# Exploring a minibinder for a Bacillales VPS9 domain-containing protein

The target is a VPS9 domain-containing protein from Bacillales, or possibly one domain of it.

Target sequence: MLVEEAKKRIEYLQEYIRMIENYTPTTMEEEAVYLYVQLESVTKVVQELNKKGYRIGNRKLTTVDVSNIIRAKPKDEMHELAKRMFTKNRKRGSRYW

Starting binder: SLEEEIEQLERELRELREVRRDTRRQLREVKKAMRQGESPAEDFRYNVLLEILSTAEAAIRKLEAELAAARAAAQ

Modelled complex:
Amino acid sequence: MLVEEAKKRIEYLQEYIRMIENYTPTTMEEEAVYLYVQLESVTKVVQELNKKGYRIGNRKLTTVDVSNIIRAKPKDEMHELAKRMFTKNRKRGSRYW
Amino acid sequence: SLEEEIEQLERELRELREVRRDTRRQLREVKKAMRQGESPAEDFRYNVLLEILSTAEAAIRKLEAELAAARAAAQ
């Protein structure tokens, strides 16, 4: 890796941390995108949301519920990032297909 | 000039060494915070900070080699 590429990668990763540290999710949907950016796994996001007690009516969330949340029209910058990452991960054979 | 190149490399090294120091400090803070309760967010920060550190260390090694070569050429 060239030194200039390393500097750009470091800058990207530092901004990434800053975005996550400054985001306060207040809804299930915000929590889902927030977790997805960090975990990059729909399955792990489902597990964390259900563990936190989120439900759809009386049932637990599924991977379809979370993928639909991520693919919806973005509501904020974190949602936009999550959707971009989701699209990229699908092309690379993401576990959620 | 060669002298300007050396000064530029020295500046870049100082900047990356500062990133390394700051990243090591943040890693210590995250390790303390990982003791309880916030596993996914703290695991994420830890892993990203490790990547920053690894990237900075690799760049520092390259710049140190370039600086050594430039200094040798200037003698």

All structures and binding effects here are computed rather than measured, and they may be mistaken.

## T55I and L63A

On the binder's second helix, Thr55 rests against the target's Ala6 and Ile10, and Leu63 against target Val3. What happens when they become isoleucine and alanine, respectively?

The design ranks about the same, so the start remains the running best. Ile55 adds target Arg9 to its neighbors, while Ala63 only grazes Val3. The salt bridge to target Lys7 passes from binder Glu12 to Glu15. Gains and losses may cancel.

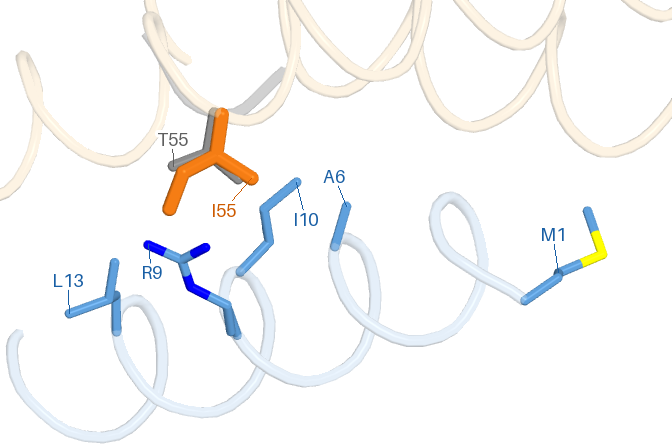
T55I beside target Ala6, Arg9 and Ile10, with the old side chain gray, the new one orange and target residues blue. In every panel, a dashed line is a polar contact in that particular model; the text goes by what most predictions agree on, which may be fewer bonds.

## L16K and L49R

Binder Leu16, on the first helix, brushes target Val3 and Ile10, while Leu49, on the second, sits against target Ile17. How do positive charges fare at both positions?

The variant is a far poorer predicted binder and is dropped. No reliable bound arrangement emerges. Burying arginine against nonpolar Ile17 could be costly, though the paired mutations leave the cause open.

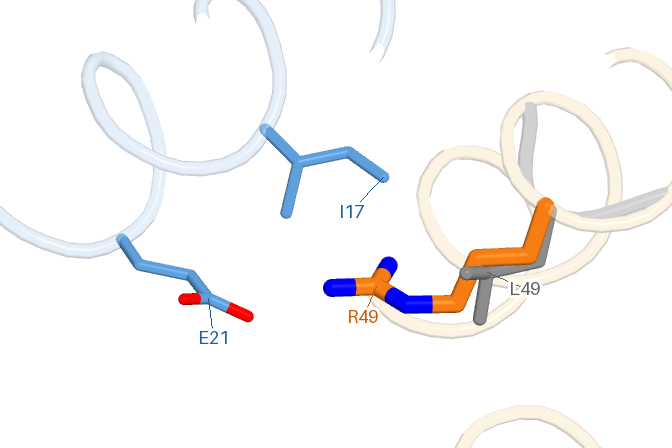
L49R near target Ile17 and Glu21, with the variant overlaid on the earlier design's pose.

## L16V

What if binder Leu16, with its glancing contacts to target Val3 and Ile10, shrinks to valine on its own?

The ranking hardly moves, and leucine stays. Val16 has no consistent contact with the target, suggesting that the leucine adds little to the interface.

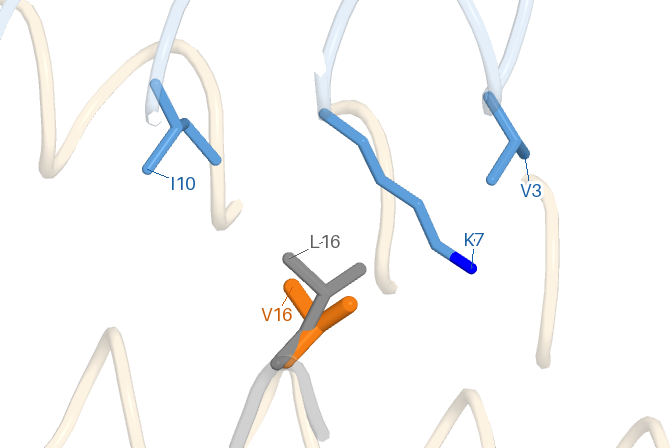
L16V with target Val3, Lys7 and Ile10.

## I52Y

Ile52, on the binder's second helix, nestles among target Ile10, Leu13 and Gln14. How does tyrosine compare?

It ranks far lower and is discarded. The binder can no longer be placed with confidence, perhaps because the broad, rigid ring cannot fit where the helices meet.

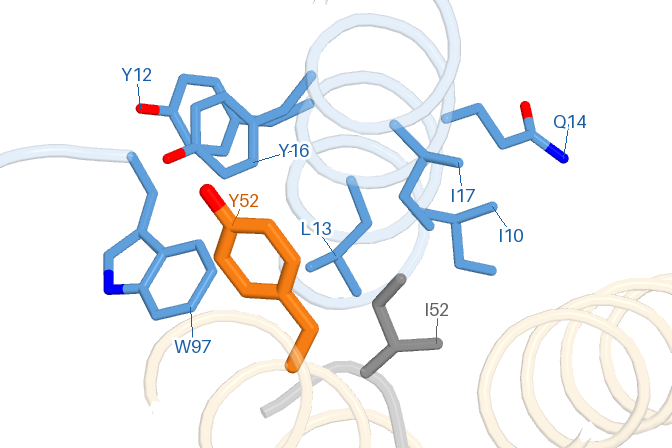
I52Y among target residues including Ile10, Leu13, Gln14 and Ile17.

## E51R and A59L

On the binder's second helix, Glu51 forms a salt bridge with target Arg9 and leans on Leu13, while Ala59 scarcely reaches target Val3 and Ala6. What comes of reversing that charge and enlarging the alanine?

The calculation disfavors the pair, and neither is kept. Leu59 now meets Val3 and Ala6, and Arg51 hydrogen-bonds to the backbone of target Trp97. However, Arg51 also lies near the target's Arg9 and Arg95, and binder Ile52 loses contact with target Ile10. Charge repulsion is a plausible cause, although neither mutation is tested alone.

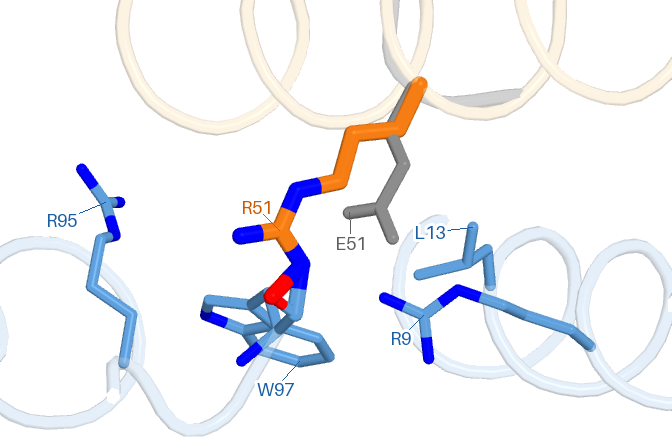
E51R with target Arg9, Leu13, Arg95 and Trp97.

## F44V

Phe44, early in the binder's second helix, spreads across target Tyr16, Ile20 and Gln38. What does replacing its ring with valine do?

It gives a better predicted binder, which becomes the running best. Val44 retains only the Tyr16 contact, so added packing cannot explain the gain. A smaller side chain may let the helix settle more comfortably.

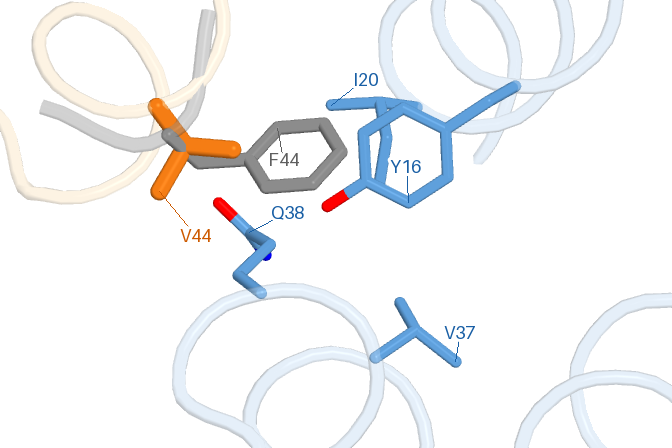
F44V with target Tyr16, Ile20, Val37 and Gln38.

## I52W

Binder Ile52 still lies against target Ile10, Leu13 and Gln14. Does tryptophan suit this spot?

The calculation strongly disfavors it, so isoleucine remains. As with tyrosine, there is no dependable model of the complex, which suggests too little room for a large aromatic group.

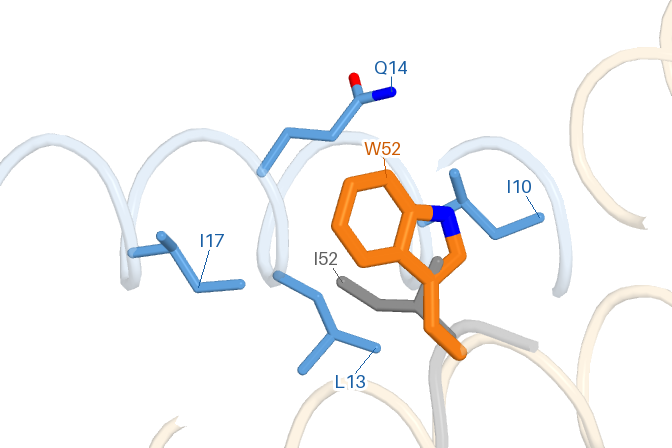
I52W with target Ile10, Leu13, Gln14 and Ile17.

## P40I

Pro40, near the beginning of the binder's second helix, just skims target Gln38. How does isoleucine do in its place?

The design ranks higher, and P40I joins F44V in the running best. Ile40 reaches target Gln38, Leu39 and Glu48, and binder Glu12 gains packing against target Lys7. The nonpolar side chain probably helps by covering surface that proline's compact ring leaves exposed.

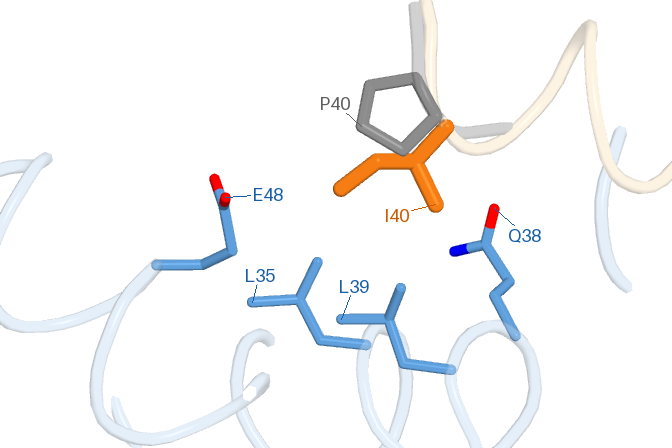
P40I with target Leu35, Gln38, Leu39 and Glu48.

## E12Q and A41R

Glu12, on the binder's first helix, pairs with target Lys7 but also sits near the target's negative Glu4. Ala41, on the second, makes a backbone hydrogen bond to target Gln38. What follows from glutamine at 12 and arginine at 41?

The result is roughly a tie, and the running best stands. Gln12 trades the salt bridge for a hydrogen bond to Glu4, while Arg41 keeps the backbone bond and adds target Ile20. Losing an attraction along with a repulsion may leave little net change.

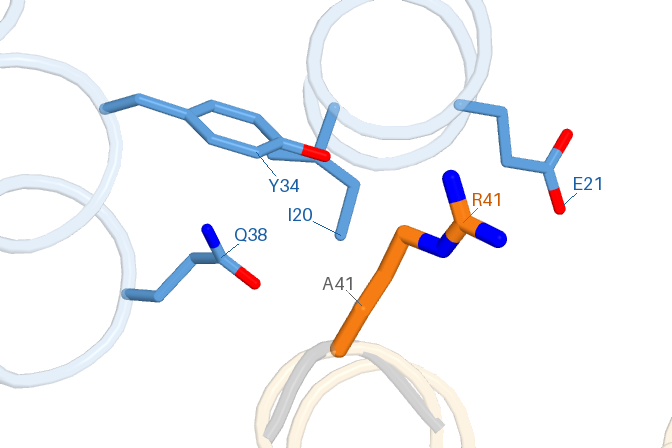
A41R with target Ile20, Glu21, Tyr34 and Gln38.

## V44I

In the running best, binder Val44 touches target Tyr16 and Gln38. Does isoleucine, just one carbon larger, make a difference?

It makes a poorer predicted binder, and valine is retained. Ile44 has the same neighbors, so the contacts do not explain the drop. Since valine also outranks phenylalanine, space here may be tight.

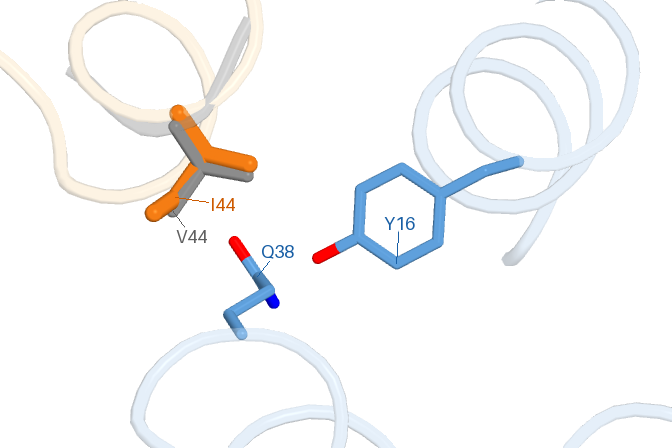
V44I with target Tyr16 and Gln38.

## L63V

Leu63, late in the binder's second helix, lies against target Val3. What if it is shortened to valine?

The calculation has no clear preference, and the mutation is left behind. Val63 still reaches Val3, which may be all this position needs, though binder Glu12 loses its packing against target Lys7.

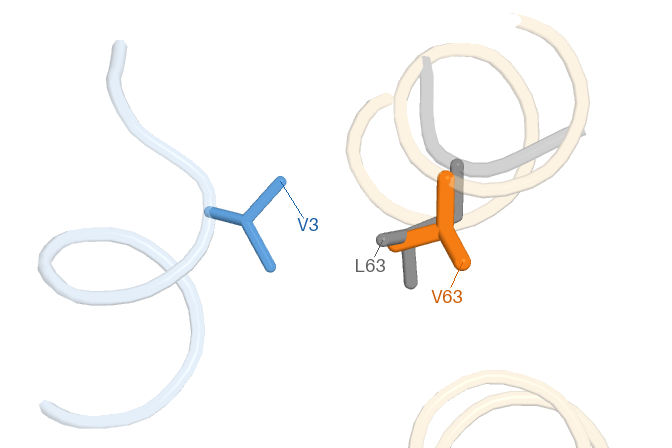
L63V beside target Val3.

## I52V

How does the design respond when binder Ile52, in contact with target Ile10, Leu13 and Gln14, is trimmed to valine?

It ranks about level with the running best, which keeps isoleucine. Val52 holds on to Leu13 alone. This site apparently forgives a small gap much more readily than extra bulk.

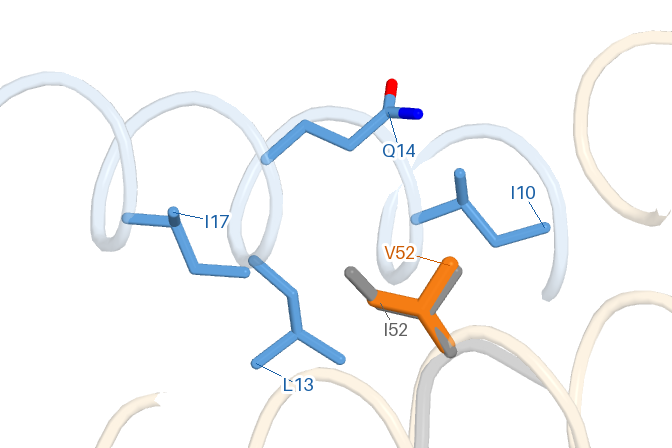
I52V with target Ile10, Leu13, Gln14 and Ile17.

## E51Q

Binder Glu51 pairs with target Arg9 and touches Leu13. What is the effect of glutamine, similar in shape but neutral?

Predicted binding is essentially unchanged, and glutamate stays. Gln51 hydrogen-bonds to Arg9, and binder Thr55 now also meets that arginine. A neutral polar partner seems able to stand in for the salt bridge.

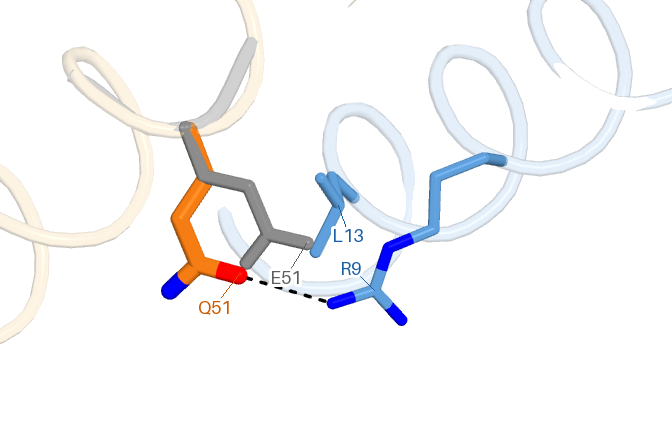
E51Q with target Arg9 and Leu13.

## V19S

Val19, on the binder's first helix, makes only faint contact with target Ile10 and Gln14. Does a small, polar serine change anything?

The two designs rank alike, and serine is not adopted. Ser19 touches the same residues just as lightly, suggesting a position on the fringe of the interface.

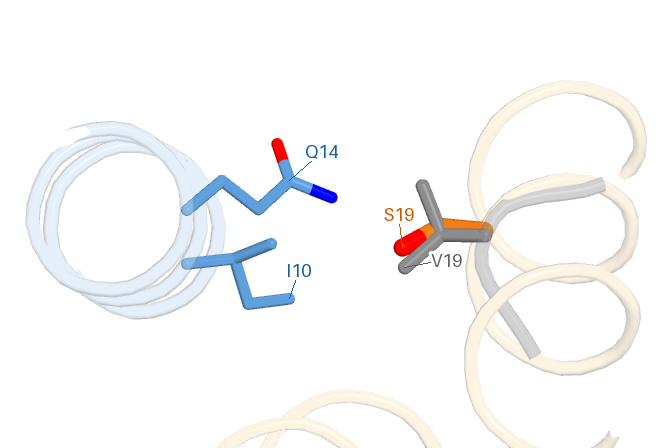
V19S with target Ile10 and Gln14.

## A41T and R45K

On the binder's second helix, Ala41 has its backbone hydrogen bond to target Gln38, while Arg45 lies along target Ile17 and forms a salt bridge with Glu21. How do threonine and lysine fare in their places?

The calculation favors the pair, and both enter the running best. Thr41 hydrogen-bonds to Gln38, Lys45 leaves Ile17 but preserves the salt bridge, and both press against target Ile20. Covering that nonpolar residue while keeping the polar partners may explain the gain, though neither mutation can be credited alone.

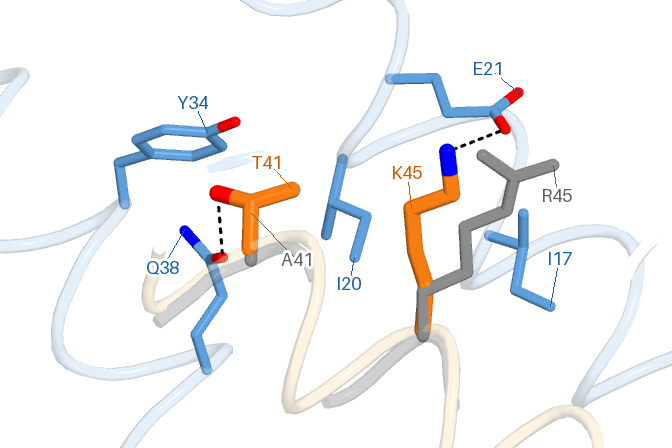
A41T and R45K with target Ile17, Ile20, Glu21, Tyr34 and Gln38.

## A59F and K62Q

Farther along the binder's second helix, Ala59 grazes target Val3 and Ala6. Binder Lys62 touches Val3 and hydrogen-bonds to the backbone of target Met1. What do phenylalanine at 59 and glutamine at 62 bring?

The ranking stays much the same, and neither is carried forward. Phe59 covers target Leu2, Val3 and Ala6, but Gln62 loses the hydrogen bond and hardly reaches Met1. The new packing may simply offset that loss.

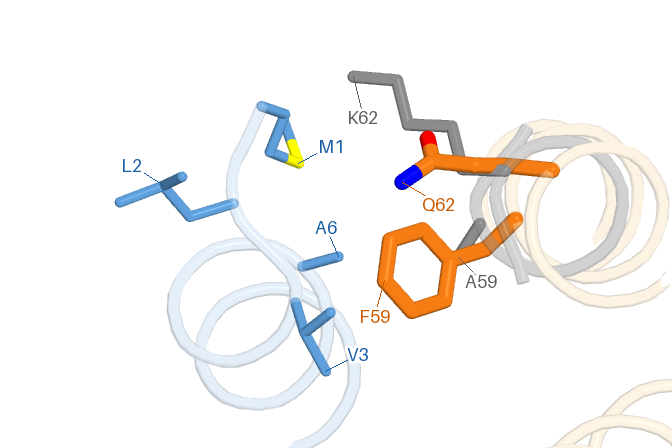
A59F and K62Q with target Met1, Leu2, Val3 and Ala6.

## The design with P40I, A41T, F44V and R45K

The overall best design carries these four mutations, clustered early in the second helix. It ranks far higher than the start, and its interface is predicted with confidence.

Final binder: SLEEEIEQLERELRELREVRRDTRRQLREVKKAMRQGESITEDVKYNVLLEILSTAEAAIRKLEAELAAARAAAQ

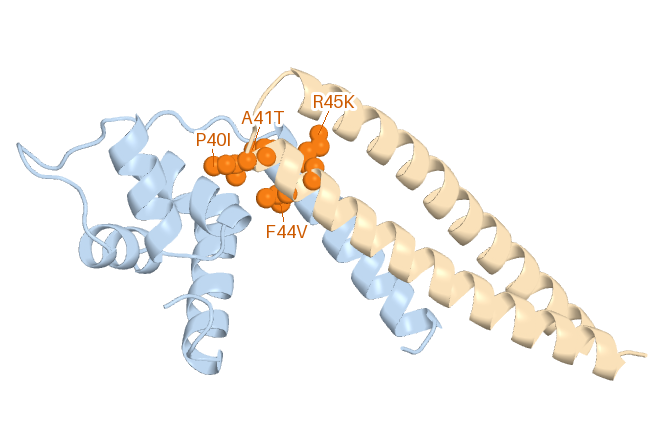
The whole final complex, with the target pale blue, the binder pale orange and side chains that differ from the start as orange spheres.

## What this target wants from a binder

The predictions favor an interface carried mainly by the binder's second helix. At its center, Val48, Leu49 and Ile52 cover a largely nonpolar stretch around target Ile10, Leu13 and Ile17. Position 52 suits a modest branched side chain, either isoleucine or valine.

The computed gains come from the end facing target Tyr16, Ile20 and Gln38. There the calculation prefers isoleucine at binder position 40, compact valine at 44, and threonine at 41 together with lysine at 45, a pair that combines packing with polar bonds to target Gln38 and Glu21. Opposite target Arg9, binder position 51 accepts glutamate or glutamine. Binder positions 16, 19 and 63 each tolerate a smaller residue.

The predictions argue against large aromatics at binder position 52 and side chains bulkier than valine at 44. More tentatively, because the evidence comes from paired mutations, they also discourage positive charge at 51, near the target's arginines, and at 16 or 49, facing its nonpolar surface.